The target is an SRPBCC family protein from Gammaproteobacteria, and the sequence used may be a single domain of it. The binding site is a largely hydrophobic surface formed by a helix, neighbouring loops and part of a strand.

Target sequence: MTQRLQICETLPLPIDVAFARLADHQRLGAALGVPVKRTRDGEGDVNGLGSVRTIGFRPLEVDETITRFDPPSRIDYRISRGSPLRDHRASIIFSANGNATEVTWNIEFDTTPRLLGPVVNRALGLGLRHALRKIGRSA

The binder is a nanobody (VHH) of 117 residues, with this starting sequence: QVQLQESGGGLVQPGGSLRLSCAASGSISSYFGVGWYRQAPGKQRELVAAIVFVGIIDYADSVKGRFTISRDNAKNTVYLQMNSLKPEDTAVYYCTAYDSARDRLYWGQGTQVTVSS

This is the structural model for those sequences.
């Protein structure tokens, strides 16, 4: 069963700042409270297209690859290694709203155990919403 | 194959507490997720609490603030502390572990929790 998650938050940040903070793999990891390391630099921007972030630690590591990088408005990524999530894809869309930024984070994925999908969906939703609010509050 | 054994269930009065334990035969630090589901008679099995991935914790809304999930990786044990128990918490409680390497969700045999009003 396909899981879909959408998170919408308004950050009190100019769009270029909001984009830069969410594009920074290690800063995003810190906001999520999980270990994150950039394990491959992107083209042109080290956090940009084709960059890879490795999340977690052995034996539970997950790679996410940036598949679209359109500053300041959009980042796409997918899980490329190590996760039980199937057909995972995600987008982060940024829209200016005065001096603030509306962030829309869309995630889709499947899981083989049907009972696992809703648990992961709920955990991601809580974690990502918290991380967005934390990033919005930082100086 | 992972074996999970629950303990700590029983009969308790409303407002009381129980602590469930789940002993695992394998290393729980290597599982993508560990947790507790429950099933009341005639109802579908539902999530109670889970620890997934690098320690992200989720609770069902009905148990937030009353139940606490934890784990001890050195003892390969998952715990569920259940406080302020209510008659609607009456169910068989199942320990679960998800092995992402084998894409398998393992279940314990279950332990009965009965909250009599």
């Amino acid at each position: 069963m396909t899981q879909r998650l959408q998170i919408c938050e308004t950050l009190p940040l100019p769009i270029d700042v909001a984009f830069a903070r969410l594009a920074d793999h290690q800063r995003l990891g810190a906001a999520l409270g999980v270990p994150v390391k950039r394990t491959r630099d992107g083209e042109g921007d080290v956090n940009g297209l084709g960059s890879v972030r490795t999340i977690g630690f052995r034996p539970l590591e997950v790679d996410e690859t940036i598949t679209r990088f359109d500053p300041p408005s959009r980042i796409d990524y997918r899980i490329s290694r190590g996760s039980p999530l199937r057909d995972h894809r995600a987008s982060i869309i940024f829209s200016a709203n005065g001096n603030a930024t509306e962030v829309t984070w869309n995630i889709e994925f499947d899981t083989t155990p049907r009972l696992l999908g809703p648990v992961v969906n709920r955990a991601l939703g809580l974690g990502l919403r918290h991380a967005l609010r934390k990033i919005g509050r930082s100086a | 194959q992972v074996q999970l054994q629950e303990s700590g269930g029983g009969l308790v009065q409303p407002g009381g507490s129980l602590r469930l334990s789940c002993a695992a035969s394998g290393s729980i630090s290597s599982y993508f997720g560990v947790g507790w589901y429950r099933q009341a008679p005639g109802k579908q099995r539902e999530l109670v609490a889970a620890i997934v991935f690098v320690g992200i914790i989720d609770y069902a809304d009905s148990v937030k603030g009353r139940f606490t999930i934890s784990r001890d990786n050195a003892k390969n044990t998952v715990y569920l502390q259940m406080n302020s128990l209510k008659p609607e918490d009456t169910a068989v409680y199942y320990c679960t572990a998800y092995d992402s390497a084998r894409d398998r969700l393992y279940w314990g045999q279950g332990t009965q929790v009965t909250v009599s009003s």

Residues are numbered sequentially along each chain, not by an antibody scheme. Nothing here has been tested at the bench: all structures and effects on binding come from computation.

At the outset, the binder's CDR2 lies against target I55, L60, V62 and nearby residues, and reaches R122 and A123 on the helix. CDR1 and CDR3 meet target P84, with CDR3 extending to T112, P113 and L116, while the framework covers target L115 and V119. Each variant is built on, and compared with, the best design so far, called the template.

In the Y98I variant, the bond with the target is predicted to be weaker than in the template. Binder Y98, in CDR3, rests against target P84, P113 and L116. The variant yields no reliable pose, so its contacts cannot be read. Aromatic rings stack well on proline, and a short, branched isoleucine probably cannot span the same surface.

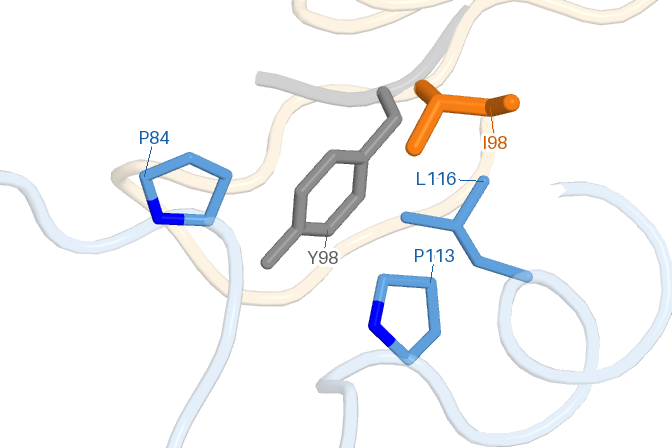
Y98I beside target P84, P113 and L116, with the old side chain in gray, the new one in orange and target residues in blue. Only one of the repeated predictions is pictured each time, with dashes for its possible hydrogen bonds; some don't hold up in repeat predictions, and the text doesn't count them.

In silico, Y98M should lower affinity for the target. Methionine is longer and more flexible than isoleucine, but again the binder cannot be placed with confidence. Both results suggest that hydrophobicity alone is insufficient between the target's prolines, and that the flat ring of tyrosine matters. Y98 is kept.

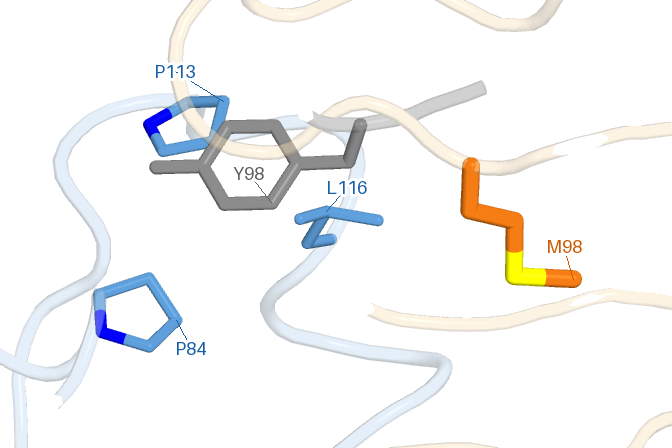
Y98M with target P84, P113 and L116.

Introduced together, V52I and I56D are a predicted setback for binding. In CDR2 of the template, V52 only grazes target V119, and I56 lies on target A123. The variant's pose is uncertain. A carboxylate against a nonpolar helix face would be costly to desolvate, but the two replacements are not separated, so neither can be assigned the loss.

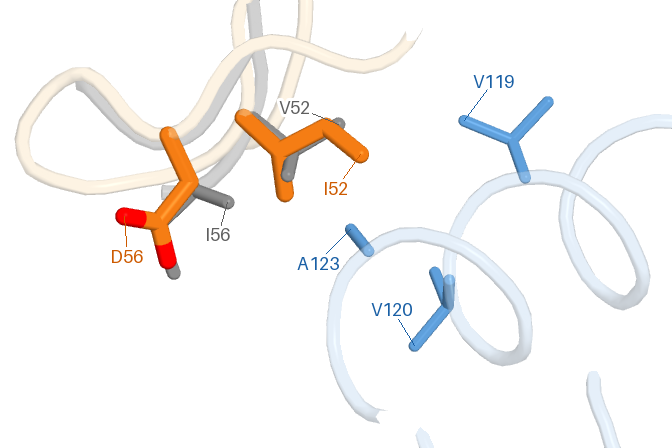
V52I and I56D, laid onto the template's pose, with target V119, V120 and A123.

In the A50D variant, the modelled bond with the target is weaker than in the template. Binder A50, in CDR2, makes only marginal contact with target V119, and no dependable pose emerges for the aspartate. A larger, charged side chain is plausibly a poor neighbour for this valine, which offers it no polar partner.

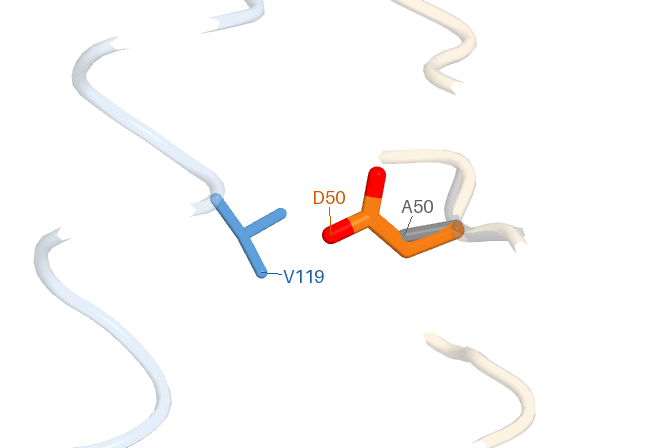
A50D, laid onto the template's pose, with target V119.

By computation, Y31R should reduce affinity for the target. Binder Y31, in CDR1, just brushes target L60. Arginine exchanges the ring for a flexible, positively charged chain and leaves the binder's placement unresolved. So slight an original contact says little about the cause.

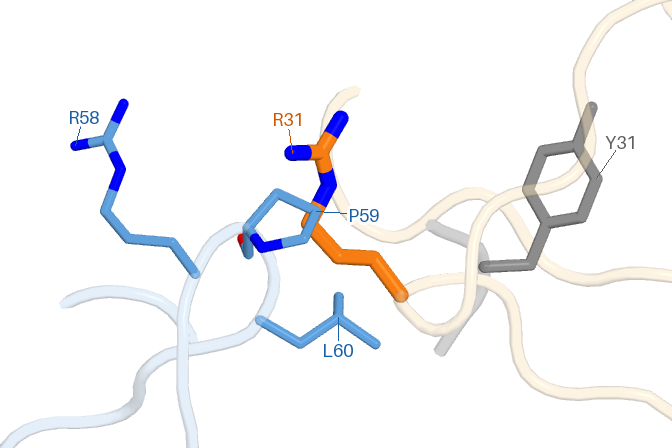
Y31R, laid onto the template's pose, with target R58, P59 and L60.

Placed at the same position, Y31M is a predicted setback for binding. Methionine is uncharged and should be compatible with target L60, yet it too gives no trustworthy pose. Charge therefore cannot be the whole explanation at this position.

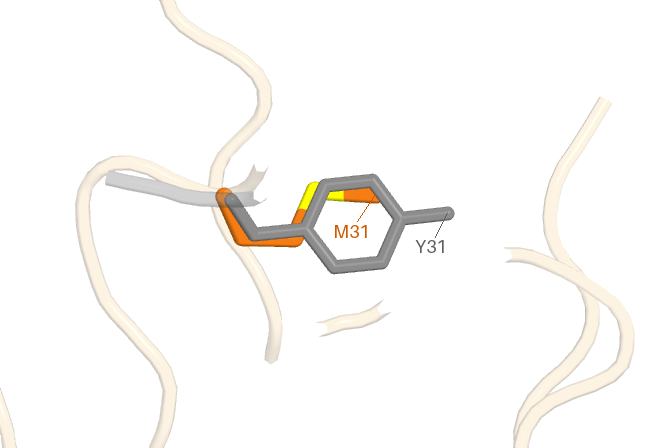
Y31M, with no target residue close enough to be drawn.

In the S30T variant, the bond with the target is computed to be about as strong as in the template. Binder S30, in CDR1, sits at the fringe of target P59 and L60. Threonine keeps the hydroxyl and adds a methyl group, a modest change at a peripheral position, although the resulting pose is uncertain. The template retains serine.

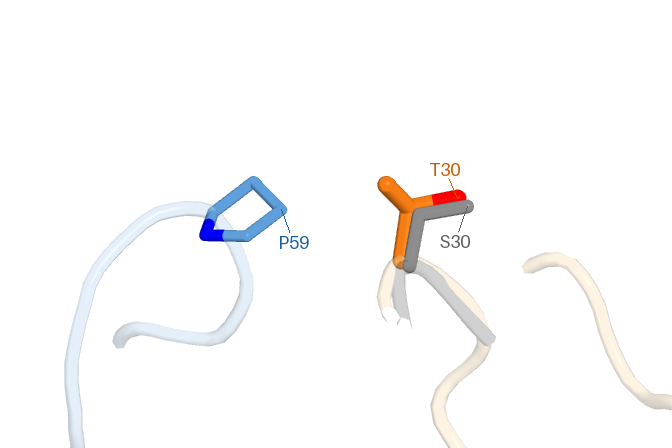
S30T with target P59.

In silico, Y31F should weaken binding to the target. This replacement removes only the hydroxyl from the ring near target L60, and still no secure pose is found. Tyrosine is thus preferred to arginine, methionine and phenylalanine. The contacts do not explain why, though a role in shaping the binder's own loop is possible.

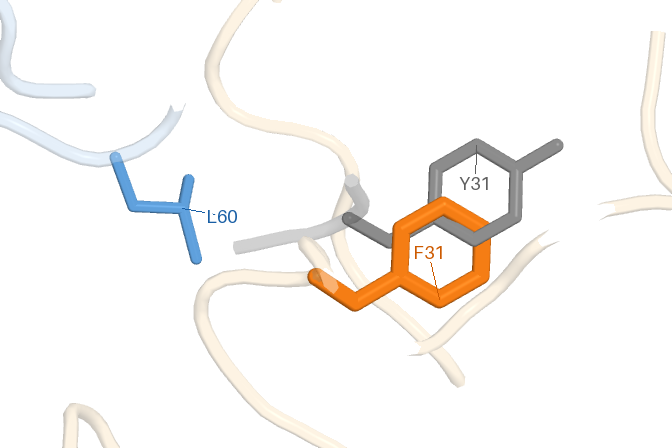
Y31F with target L60.

Introduced into this binder, D58V is a predicted improvement for binding. Binder D58, in CDR2, lies against target R122 and forms a salt bridge with it. Valine gives up the bridge but stays against R122 and also reaches target A123. An exposed ion pair often contributes little because water competes for both partners, so nonpolar contact with the helix may be worth more here. D58V enters the template.

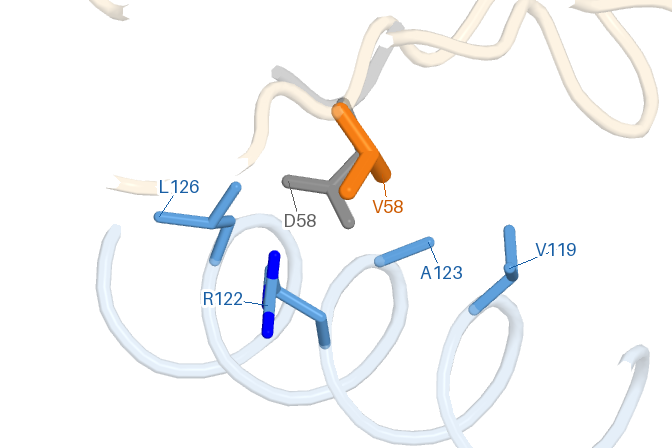
D58V with target V119, R122, A123 and L126.

In the F53V variant, the predicted bond with the target is far weaker than in the template. Binder F53, in CDR2, sits against a hydrophobic cluster of target I55, L60 and V62. With valine, no convincing pose remains, probably because the side chain is too short to fill the space left by the ring.

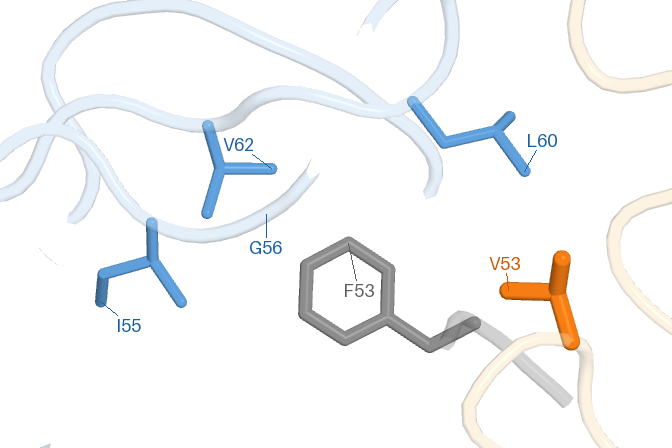
F53V with target I55, G56, L60 and V62.

By computation, F53I should sharply lower affinity for the target. Isoleucine is one carbon larger than valine, but the pose is again undetermined. The target's cluster appears to need more reach or a flatter surface than either β-branched residue supplies.

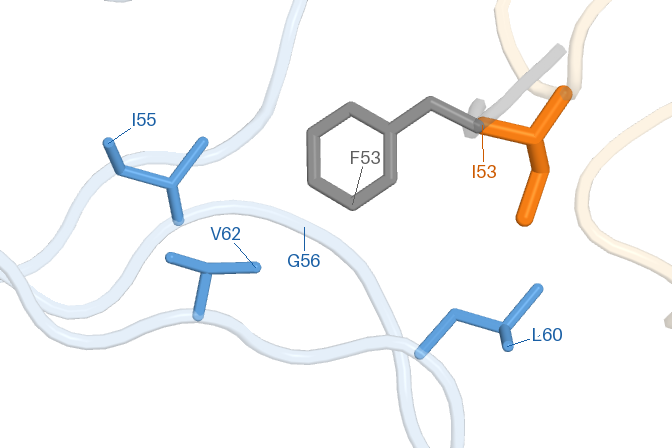
F53I with target I55, G56, L60 and V62.

Made in the same template, F53W is a predicted improvement for binding. Tryptophan keeps the contacts with target I55 and V62, and exchanges packing against L60 for a hydrogen bond to that residue's backbone. The indole offers a broad aromatic face and an NH donor that phenylalanine lacks. Together with the smaller replacements, this points to a preference for a large ring. F53W is carried forward.

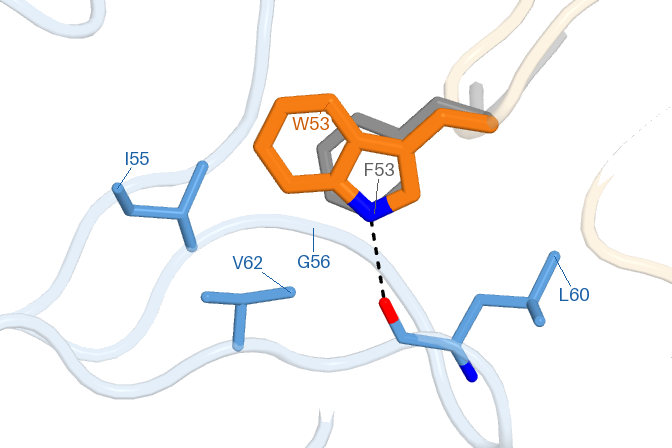
F53W with target I55, G56, L60 and V62.

In the F32W variant, the modelled bond with the target is weaker than in the template. Binder F32, in CDR1, now lies against target P84 and V120. Tryptophan keeps both and adds target L116, but binder S100 loses its contact with P84. The larger ring may displace neighbouring CDR3, so that an added contact brings no net benefit. F32 stays.

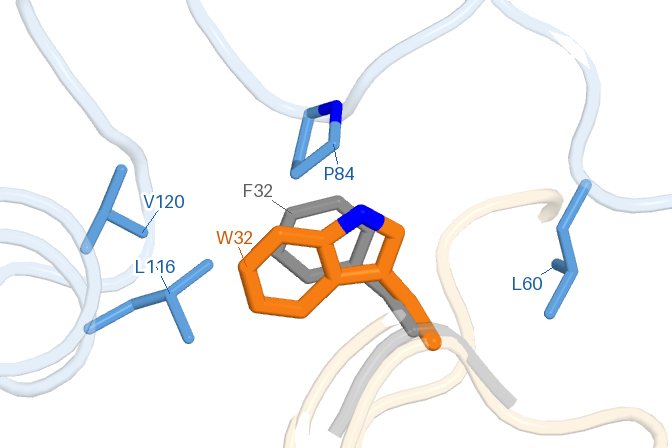
F32W with target L60, P84, L116 and V120.

In silico, V54F should greatly lower affinity for the target. Binder V54, in CDR2, touches target V34. Phenylalanine extends to target I55 and G56 as well, while binder W53 loses its hydrogen bond to the backbone of target L60. In this template, the ring seems to crowd the adjacent tryptophan without making up for the disturbance. The variant is set aside.

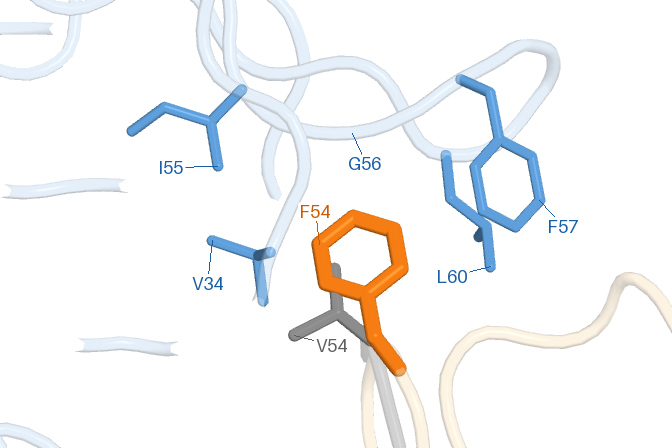
V54F with target V34, I55, G56, F57 and L60.

Introduced together, G33V and I56T are a predicted improvement for binding. Binder G33, in CDR1, has no consistent contact with the target, whereas valine reaches target L116. In CDR2, the smaller threonine keeps isoleucine's contact with target A123. Elsewhere, binder V52 gains target A123 and W53 gains packing on target L60, while binder F32 leaves target V120 and D103 loses its hydrogen bond to target T112. The binder may settle differently against the helix, but the benefit cannot be divided between the replacements. Both enter the template.

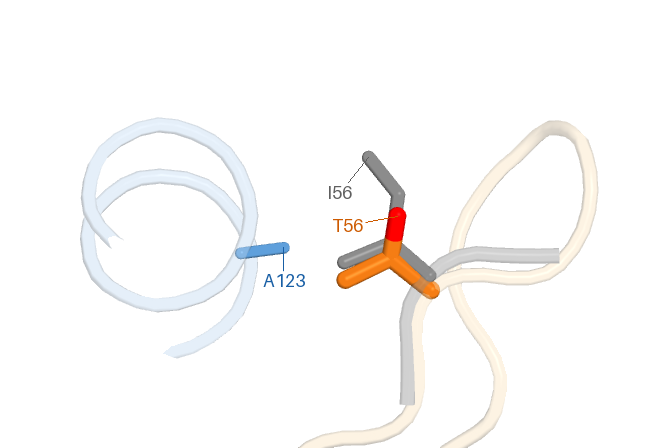
I56T with target A123.

In the V54F variant of this updated template, the bond with the target is predicted to be stronger than without the replacement. Where valine touches target V34, the ring now lies on A123 and L124 of the target helix. Binder F32 gains target L60 and S83, and W53 gains target P84. Binder W53 also gives up target I55 and the hydrogen bond to L60, and S30 leaves target P59.

That hydrogen bond is lost in both V54F variants, so its loss alone cannot explain their opposite outcomes. The templates differ only by G33V and I56T, which suggests that one or both allow the ring to find a better seat on the helix. V54F is retained.

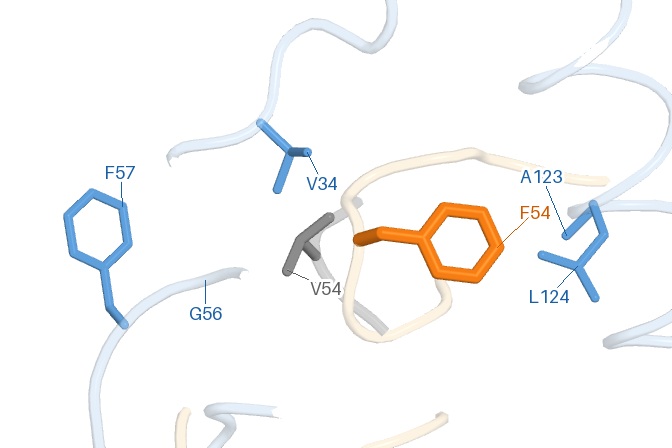
V54F in the updated template, with target V34, G56, F57, A123 and L124.

The best design overall carries G33V, F53W, V54F, I56T and D58V. Its predicted binding is far better than that of the starting nanobody, and its interface is modelled with confidence.

Final sequence: QVQLQESGGGLVQPGGSLRLSCAASGSISSYFVVGWYRQAPGKQRELVAAIVWFGTIVYADSVKGRFTISRDNAKNTVYLQMNSLKPEDTAVYYCTAYDSARDRLYWGQGTQVTVSS

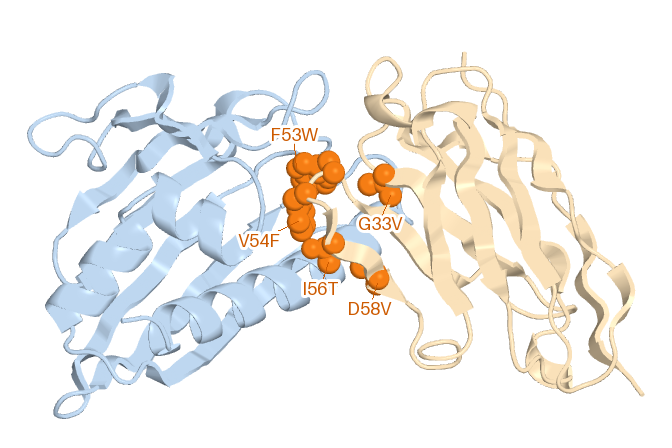
The final complex, with the target in pale blue, the binder in pale orange and side chains that differ from the start as orange spheres.

Against this target, the predictions favor aromatic rings around P84 and compact, uncharged side chains along the helix. Binder Y98 bridges target P84, P113 and L116, and F32 covers target L60, S83 and P84. Position 53 favors a large ring, with tryptophan finally lying against target V62, P84, L85 and V120. On the helix, binder V33 meets target L116, L47 meets V119, and V52, T56 and V58 surround A123. Binder F54 adds contact with target A123 and L124, but is favored only in the template containing V33 and T56.

Binder Y37, L105 and W107 enclose target L115, with Y37 also hydrogen bonding to its backbone. Other polar contacts complete the modelled interface: binder D103 again hydrogen bonds to target T112, while target R122 pairs with binder D61 and the backbone of Y59. These positions were not varied, so their individual worth is unknown.

The predictions disfavor the aliphatic residues tried at binder positions 53 and 98, tryptophan at 32 and every replacement tried for Y31. They also disfavor aspartate beside the target helix at positions 50 and 58, and possibly 56. Added bulk is favored only where the neighbouring residues appear able to accommodate it.